User: The target is ribosomal protein S18 acetylase RimI from Paenibacillus: MNMSELKRLIISIEIKALEKTIVDGEGKSHFVDLIRGRIDHLRREADWIHPFDKELPVSRPAMTNLVIRDAAIDDVDMIRDVYRRSSLTNETDHDLIAANPEWLVWDEALLPFAHVAVVDGRIVGFATARPVDDFLELEDLFTDPDWMRQGVASALIADIAQRGVRIEVSANLAKAFYESAGFVVIGVADSPGGPLLRMHREVSKP

The starting antibody Fv, numbered sequentially along each chain, is: VH: EVQLVESGGGLVQPGGSLRLSCAASEITFGSDHMRWVRQAPGKGLEWVSDIRGKGITFYADSVKGRFSISRDNSKNTMYLQMSDLRAEDTAVYYCARSLYIDGQQSQVWGQGTTVTVSS VL: DIQMTQSPASLSASVGDRVTISCQASQDISRSLNWYQHKPGRAPKLLIFDTSTLATGVPSRFSGSGSGTHFTLTISSLQPEDIATYYCLQSDGNPRTFGGGTKVEIK

Predicted structure:
């Protein structure tokens, strides 16, 4: 039994309580799907914590000295630092990360799609939004742990939204944040970490 | 230039399993969006499954619970694991990859692999 | 699921003719409509995405328009190499759904 399997087993007791809630509620349609999404997310925490699905504070006004801009090649080291530091904030993932150290290395092939939040020359957050079909897939949204709760994630979303294209994302723990940023649930998507809520933000009217 | 080649099709009995592969030449998949589309004999195109670069997946209702899409970026290969196959799964299966080059979006498609489900 | 209805199911036209194909969605899909070309013995090909944006390498005789629930693909001057079946695909919701296709032939 590898460490991923052991973590899944340890989490299974907490999942059983949630599964009982589904059975007792006679859950139909959307409600049952949402609870199952949360159960499967818990099952995946022992295997891998994925930086794109993190609990975030509800959207709030950005700091006044925060600047959002497109990423450049010289930003890669700072982006990787934010990515690594944010990915390590969940201690339950440390064993899985030790077994899979490549998960801490942000893929610089995403650089053409990256947006950075800057304070006094320092990158304090970033997001990636990749074109898919006719919309943008929000694949990364990270805030440096020392700069949390200061509107960085909200500012990044607002900047991407100015491009006039629908944004889609998959998230469970960040649901409240995305709802406060104008996203609505549209379904469920699967991931290596289990099912996630699928959400979108429509193009804002003038 | 990227080319995609599907493989793994064949004749299988109902209830059987097959794994389709979609291999890319020379270019690392990275975070590209990838897709399976199928066409049954005499029918139109049907979307089957999508996978994003972070491994987020989506399935048509007709295949959910039976098919599993995955990718191995170190091998530049996407897979479609098909289980509990039924006669209505008989089709040519195409893979596709969305590319974002020089600010433009385009798609590359494979030539297809045939799956026949018959007793 | 979002149902996509194409019309006509088939058509014949002469080289140089203007050809128009319609696609109707069962609900408002905003501008999330894409067009594909599928020639016999070949892989499908993306022609148009986001209602009206041409994919890389697609000839300018192809154009798309519409919004909400009604969309059109237009070929301004039909060429022999345009013999194919054309499909719309909505990308507003999951599952993604194709229309039933429109077969275009030369008289």
């Amino acid at each position: 039994m590898n460490m991923s399997e052991l973590k899944r087993l340890i989490i299974s007791i907490e999942i059983k309580a949630l599964e009982k809630t589904i059975v007792d509620g006679e859950g139909k349609s959307h409600f049952v799907d949402l609870i199952r999404g949360r159960i499967d997310h818990l099952r995946r925490e022992a295997d891998w914590i994925h930086p794109f699905d993190k609990e975030l504070p509800v959207s709030r006004p950005a700091m006044t000295n925060l600047v959002i801009r497109d990423a450049a090649i010289d930003d890669v080291d700072m982006i990787r630092d934010v990515y690594r530091r944010s990915s390590l904030t969940n201690e339950t993932d440390h064993d899985l990360i030790a077994a899979n150290p490549e998960w801490l290395v942000w893929d610089e092939a995403l650089l053409p799609f990256a947006h950075v939040a800057v304070v006094d020359g320092r990158i304090v957050g970033f997001a990636t939004a990749r074109p898919v079909d006719d919309f943008l897939e929000l694949e990364d949204l990270f805030t440096d742990p020392d700069w949390m709760r200061q509107g960085v994630a909200s500012a990044l979303i607002a900047d991407i939204a100015q491009r006039g294209v629908r944004i889609e994302v998959s998230a469970n723990l960040a649901k409240a944040f995305y709802e406060s940023a104008g996203f609505v649930v549209i379904g469920v998507a699967d991931s290596p970490g289990g099912p996630l809520l699928r959400m979108h933000r429509e193009v804002s009217k003038p | 230039e990227v080319q995609l080649v599907e493989s793994g099709g064949g004749l299988v009995q109902p209830g059987g399993s097959l794994r389709l592969s979609c291999a890319a030449s020379e270019i690392t998949f990275g975070s590209d969006h990838m897709r399976w589309v199928r066409q049954a004999p005499g029918k139109g195109l049907e979307w089957v499954s999508d996978i994003r670069g972070k491994g987020i997946t989506f399935y048509a209702d007709s295949v959910k619970g039976r098919f599993s899409i995955s990718r191995d970026n170190s091998k530049n290969t996407m897979y479609l694991q098909m289980s509990d196959l039924r006669a209505e799964d008989t089709a040519v299966y195409y893979c596709a990859r969305s590319l974002y080059i020089d600010g433009q979006q385009s798609q590359v498609w494979g030539q297809g692999t045939t799956v026949t489900v018959s007793s | 699921d979002i149902q996509m209805t194409q019309s006509p199911a088939s058509l014949s036209a002469s080289v140089g003719d203007r050809v128009t194909i319609s696609c109707q969605a069962s609900q408002d899909i905003s501008r999330s409509l894409n067009w594909y070309q599928h020639k016999p013995g070949r892989a499908p090909k993306l022609l148009i995405f986001d209602t009206s944006t041409l994919a890389t390498g697609v000839p300018s005789r192809f154009s798309g328009s519409g919004s909400g629930t009604h969309f059109t693909l237009t070929i301004s001057s039909l060429q022999p190499e345009d013999i194919a079946t054309y499909y719309c695909l909505q990308s507003d919701g999951n599952p993604r759904t194709f229309g039933g296709g429109t077969k275009v032939e030369i008289k």

Expert: All structures and binding effects here are predicted rather than measured, and may be mistaken.

User: Suppose heavy-chain T57P is present. Does the antibody become a poorer binder?

Expert: Yes, it is predicted to be far poorer. Heavy-chain Thr57, in CDR-H2, makes a backbone-to-backbone hydrogen bond with target Asp190, and with proline no reliable pose emerges. Proline lacks an amide hydrogen and restricts the backbone, either of which could disrupt that pairing. The starting design remains our reference.

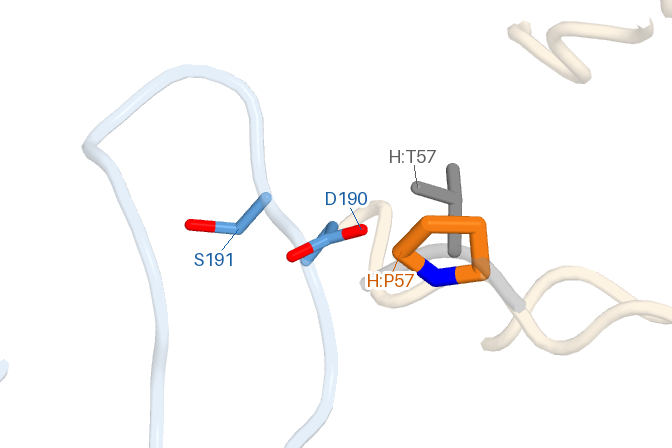
Heavy-chain T57P is shown with the old side chain in gray, the new one in orange, and target Asp190 and Ser191 in blue. In every panel, a dashed line is a polar contact in that particular model; the text follows the consensus of the predictions, so the two can differ.

User: If the antibody carries heavy-chain S98F, does binding get stronger?

Expert: Yes, predicted binding strengthens. Heavy-chain Ser98, in CDR-H3, has no consistent target contact, while phenylalanine grazes target Asp133. An unfavorable approach between light-chain Arg96 and target Arg166 also disappears. The ring may fill spare space, though so light a contact explains little. This becomes the reference.

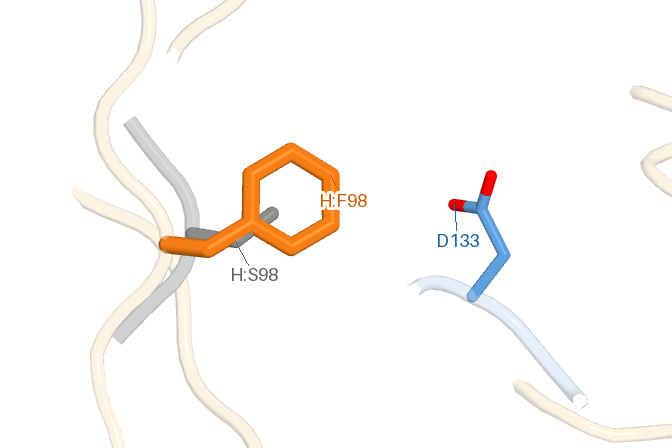
Heavy-chain S98F is shown beside target Asp133.

User: Is binding worse or better with light-chain S32L?

Expert: Better, as modelled. This CDR-L1 serine hydrogen-bonds to target Asp134 and Arg166, whereas leucine packs against both. Light-chain Asn34 and the backbone of light-chain Leu33 gain hydrogen bonds to target Asp134, while light-chain Ser91 loses its backbone bond to target Arg166. The packing and new bonds seem to outweigh the losses, and S32L joins the reference.

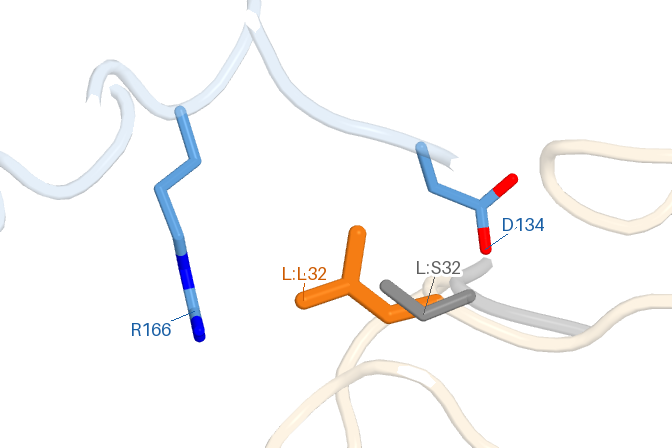
Light-chain S32L is shown with target Asp134 and Arg166.

User: Is heavy-chain S31N/F58V an upgrade over that reference?

Expert: No, it's a large predicted downgrade, and is dropped. Heavy-chain Ser31, in CDR-H1, hydrogen-bonds to target Arg130, and heavy-chain Phe58, in CDR-H2, rests against target Ala189 and Arg198. The variant cannot be placed with confidence. Valine may be too small to replace the ring, but this round cannot separate the mutations.

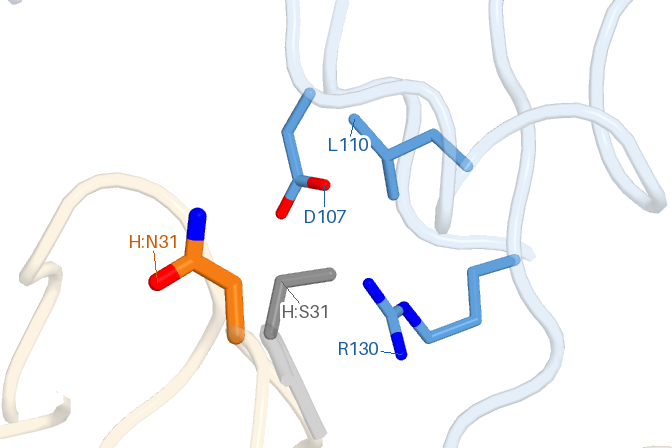
Heavy-chain S31N is overlaid on the reference pose, near target Asp107, Leu110 and Arg130.

User: With heavy-chain K54R, would you call the result a stronger or weaker binder?

Expert: Neither; predicted binding is comparable. This CDR-H2 lysine lies against target Glu139 and forms a salt bridge with target Asp140. Arginine keeps the bridge but leans on target Phe52, while heavy-chain Ser31 loses a hydrogen bond to target Arg130. Preserving the charge probably explains the tolerance. The reference stays.

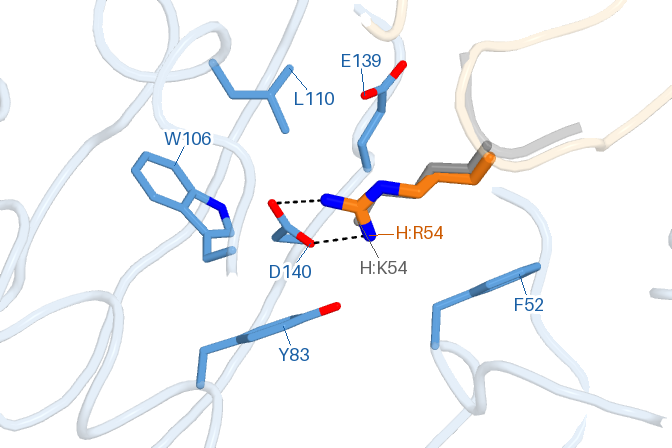
Heavy-chain K54R is shown among target residues including Phe52, Glu139 and Asp140.

User: Is heavy-chain K54R/light-chain F49Y something I'd regret ordering?

Expert: Not really; expected binding is about unchanged. The arginine again bridges to target Asp140, and now hydrogen-bonds to the backbone of target Glu139. Light-chain Phe49, in the framework, only brushes target Asp133 and Asp134, and tyrosine brushes just the latter, so its hydroxyl appears to add little. Neither mutation is kept.

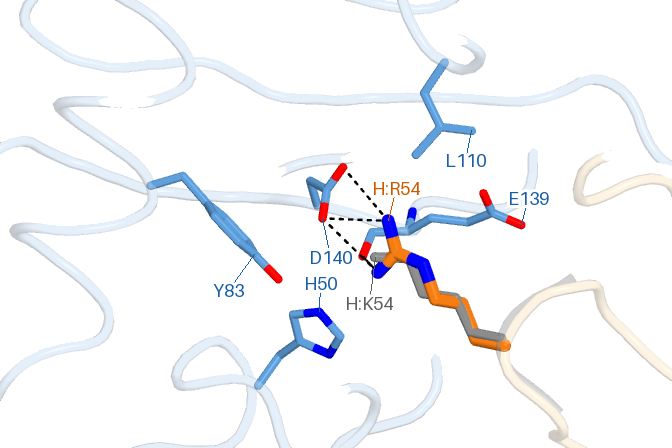
Heavy-chain K54R is shown among target residues including Tyr83, Glu139 and Asp140.

User: Suppose heavy-chain Q105V is present. Does binding suffer?

Expert: Yes, severely in the prediction. Heavy-chain Gln105, in CDR-H3, packs against target Asp133 and hydrogen-bonds to its backbone. Valine yields no dependable pose, plausibly because its short, nonpolar side chain cannot supply that bond. Glutamine stays.

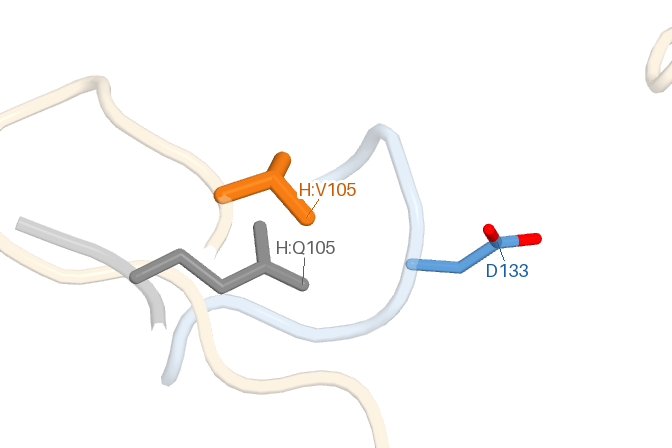
Heavy-chain Q105V is shown beside target Asp133.

User: If the antibody carries heavy-chain H33L/T57S, does it bind more tightly?

Expert: No, computed binding weakens sharply. Heavy-chain His33, in CDR-H1, sits against target Val132, and heavy-chain Thr57 pairs with the backbone of target Asp190. The variant has no trustworthy pose, so contacts cannot show which mutation matters. Both are discarded.

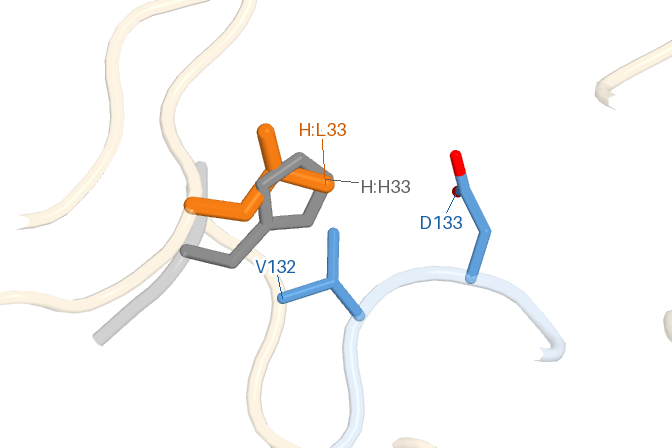
Heavy-chain H33L is shown with target Val132 and Asp133.

User: Is binding worse or better with heavy-chain H33P?

Expert: Neither; the prediction is about the same. Proline keeps the packing against target Val132 and adds target Arg130. Meanwhile, packing is lost between heavy-chain Arg52 and target Glu137, and between heavy-chain Ile56 and target Leu196. These changes may cancel, and the reference keeps histidine.

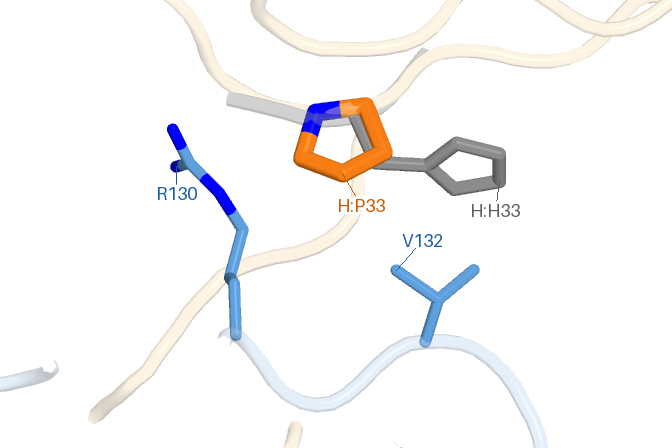
Heavy-chain H33P is shown with target Arg130 and Val132.

User: Is heavy-chain K54T/light-chain L32S an upgrade?

Expert: No, it's a steep downgrade in modelled binding. Threonine still touches target Glu139 but has no charge to pair with target Asp140. The restored serine trades packing for hydrogen bonds to target Asp134 and Arg166, and light-chain Leu33 and Asn34 lose their bonds to that aspartate. This reverses an earlier gain, and the missing salt bridge may add to the cost. The reference stands.

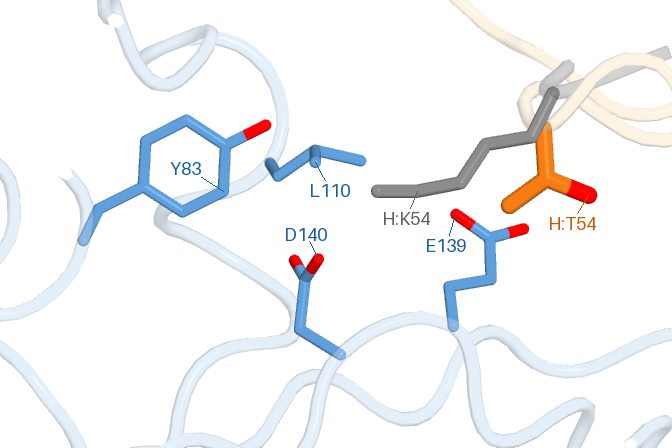
Heavy-chain K54T is shown with target Tyr83, Leu110, Glu139 and Asp140.

User: With heavy-chain R52Q, would you call the binder stronger or weaker?

Expert: Neither; it is predicted to be comparable. This CDR-H2 arginine contacts target Val132 and forms a salt bridge with target Glu137, but sits near the positive target Arg198. Glutamine packs against and hydrogen-bonds to the same glutamate. Relief from repulsion may offset the lost bridge. Arginine stays.

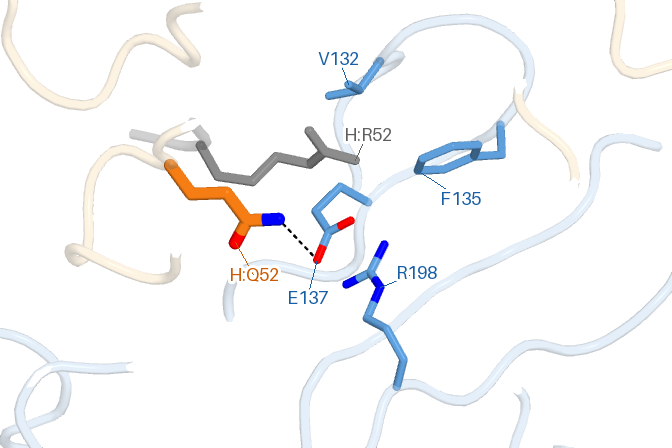
Heavy-chain R52Q is shown with target Val132, Phe135, Glu137 and Arg198.

User: Would I regret ordering heavy-chain T57N?

Expert: Not really; computed binding hardly moves. Asparagine preserves the backbone bond to target Asp190 and adds packing there, while heavy-chain Lys54 stops packing against target Glu139. Together with the proline round, this suggests that backbone pairing matters more here than threonine itself. The reference is unchanged.

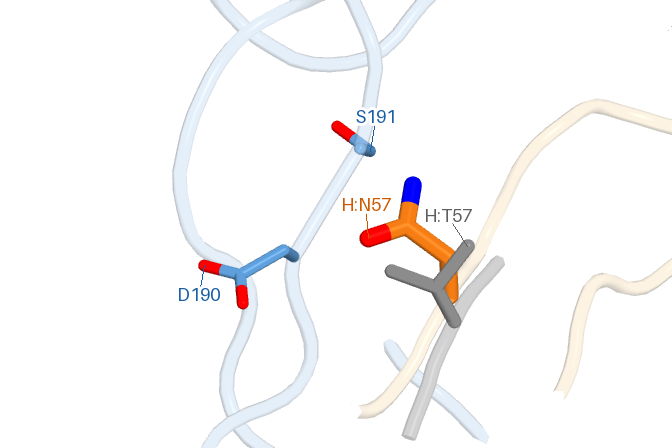
Heavy-chain T57N is shown with target Asp190 and Ser191.

User: Suppose heavy-chain F58W is present. Is the antibody a poorer binder?

Expert: Yes, much poorer by prediction. Phenylalanine rests against target Ala189 and Arg198, whereas tryptophan leaves the complex without a convincing pose. The larger ring may not fit. Valine here also belonged to a much weaker predicted binder, which hints at a size preference, though it came with another mutation. Phenylalanine stays.

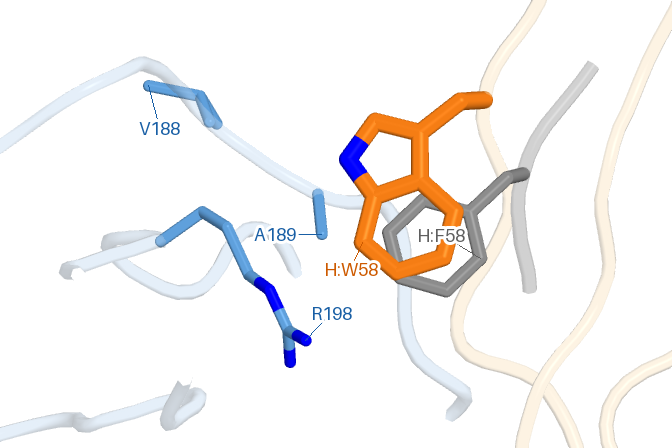
Heavy-chain F58W is shown with target Val188, Ala189 and Arg198.

User: If the antibody carries light-chain L33R, does binding get stronger?

Expert: No, it is expected to weaken. This CDR-L1 leucine bonds to target Asp134 through its backbone. Arginine instead packs against that aspartate and forms a salt bridge with it, but also approaches target Arg166. Repulsion, or loss of a leucine that usually anchors the loop, may outweigh the bridge. The mutation is dropped.

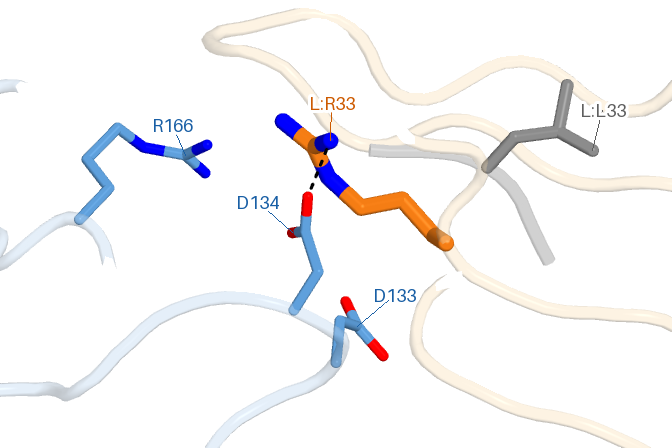
Light-chain L33R is shown with target Asp133, Asp134 and Arg166.

User: Is binding worse or better with light-chain D92S?

Expert: Far worse, as predicted. In the reference, this CDR-L3 aspartate makes a salt bridge and a backbone hydrogen bond with target Arg166, despite lying near target Glu202. Serine keeps only the backbone bond. The bridge seems worth more than relief from the neighboring negative charge, so aspartate stays.

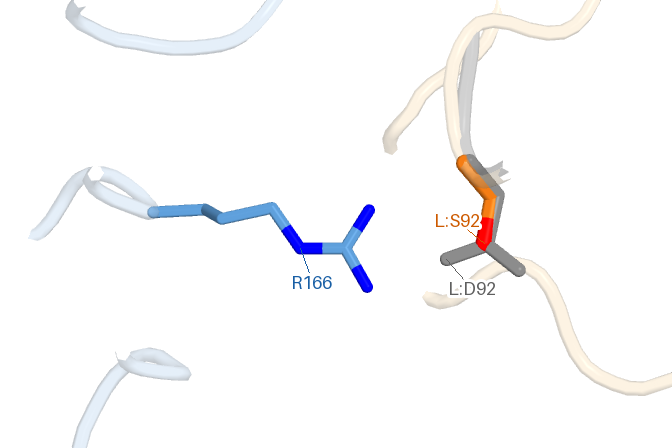
Light-chain D92S is shown beside target Arg166, with the reference overlaid on the variant's pose.

User: Is heavy-chain Y100N/light-chain L32K an upgrade?

Expert: No, it's a major predicted downgrade. Heavy-chain Tyr100, in CDR-H3, lies against target Phe113 and Pro131, and asparagine retains only the former. The light-chain lysine keeps leucine's packing partners and bridges to target Glu202, but brings positive charge near target Arg166. Lost aromatic packing and repulsion could both contribute; neither mutation is isolated or kept.

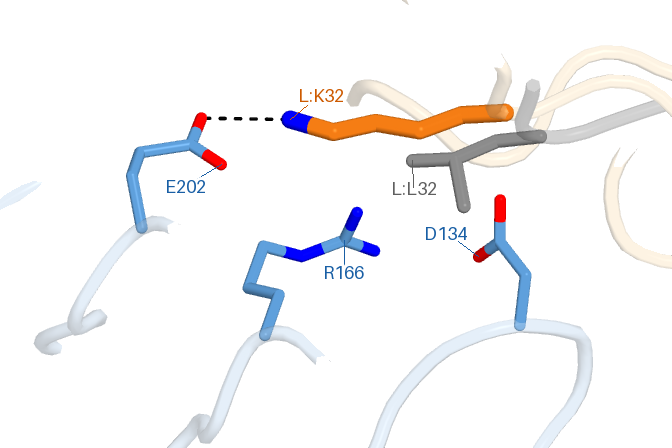
Light-chain L32K is shown with target Asp134, Arg166 and Glu202.

User: With heavy-chain G53R/K54R, would you call the binder stronger or weaker?

Expert: Stronger, according to the prediction. Heavy-chain Gly53, in CDR-H2, has no stable target contact, but arginine there packs against target Leu110 and forms salt bridges with target Glu139 and Asp140. Heavy-chain Arg54 keeps lysine's bridge to target Asp140 and hydrogen-bonds to target Tyr83 and the backbone of target Glu139. Since K54R alone changes little, the gain probably depends on G53R, perhaps helped by its neighbor. The pair enters the reference.

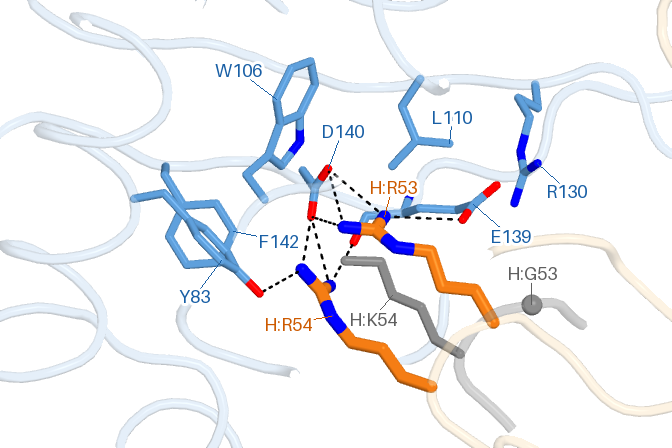
Heavy-chain G53R/K54R is shown among target residues including Tyr83, Leu110, Glu139 and Asp140.

User: Which design comes out best overall?

Expert: The one with heavy-chain G53R/K54R/S98F and light-chain S32L, predicted to bind far better than the start: VH: EVQLVESGGGLVQPGGSLRLSCAASEITFGSDHMRWVRQAPGKGLEWVSDIRRRGITFYADSVKGRFSISRDNSKNTMYLQMSDLRAEDTAVYYCARFLYIDGQQSQVWGQGTTVTVSS VL: DIQMTQSPASLSASVGDRVTISCQASQDISRLLNWYQHKPGRAPKLLIFDTSTLATGVPSRFSGSGSGTHFTLTISSLQPEDIATYYCLQSDGNPRTFGGGTKVEIK

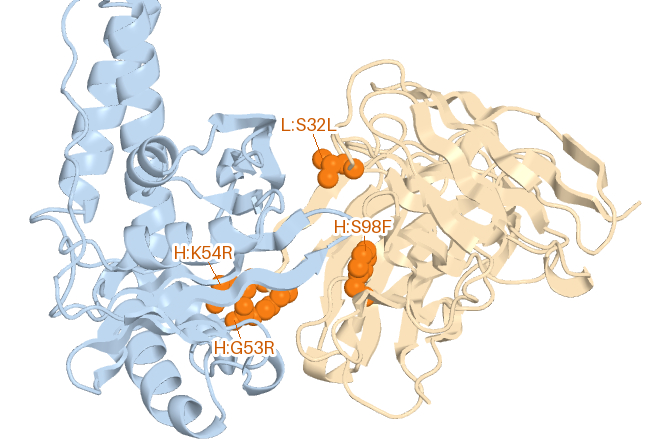
The final complex is shown with the target in pale blue, the antibody in pale orange and the mutated side chains as orange spheres.

User: What does this target want from a binder?

Expert: The predictions favor positive side chains at heavy-chain 53 and 54, facing target Glu139 and Asp140, and a negative one at light-chain 92, facing target Arg166. Around target Asp133, they favor heavy-chain Phe98 for packing and Gln105 for hydrogen bonding. Heavy-chain Arg35 and light-chain Arg96 also form salt bridges there, though no round varies them.

They also favor leucine at light-chain 32, phenylalanine at heavy-chain 58, and a backbone at heavy-chain 57 that can pair with target Asp190. Aromatic packing at heavy-chain 100 looks useful, with less certainty. Heavy-chain 33 tolerates proline, and heavy-chain 52 tolerates glutamine.

They disfavor proline at heavy-chain 57, tryptophan at 58 and valine at 105. On the light chain, they argue against removing the charge of Asp92 or adding positive charge beside target Arg166, even when it brings a new salt bridge.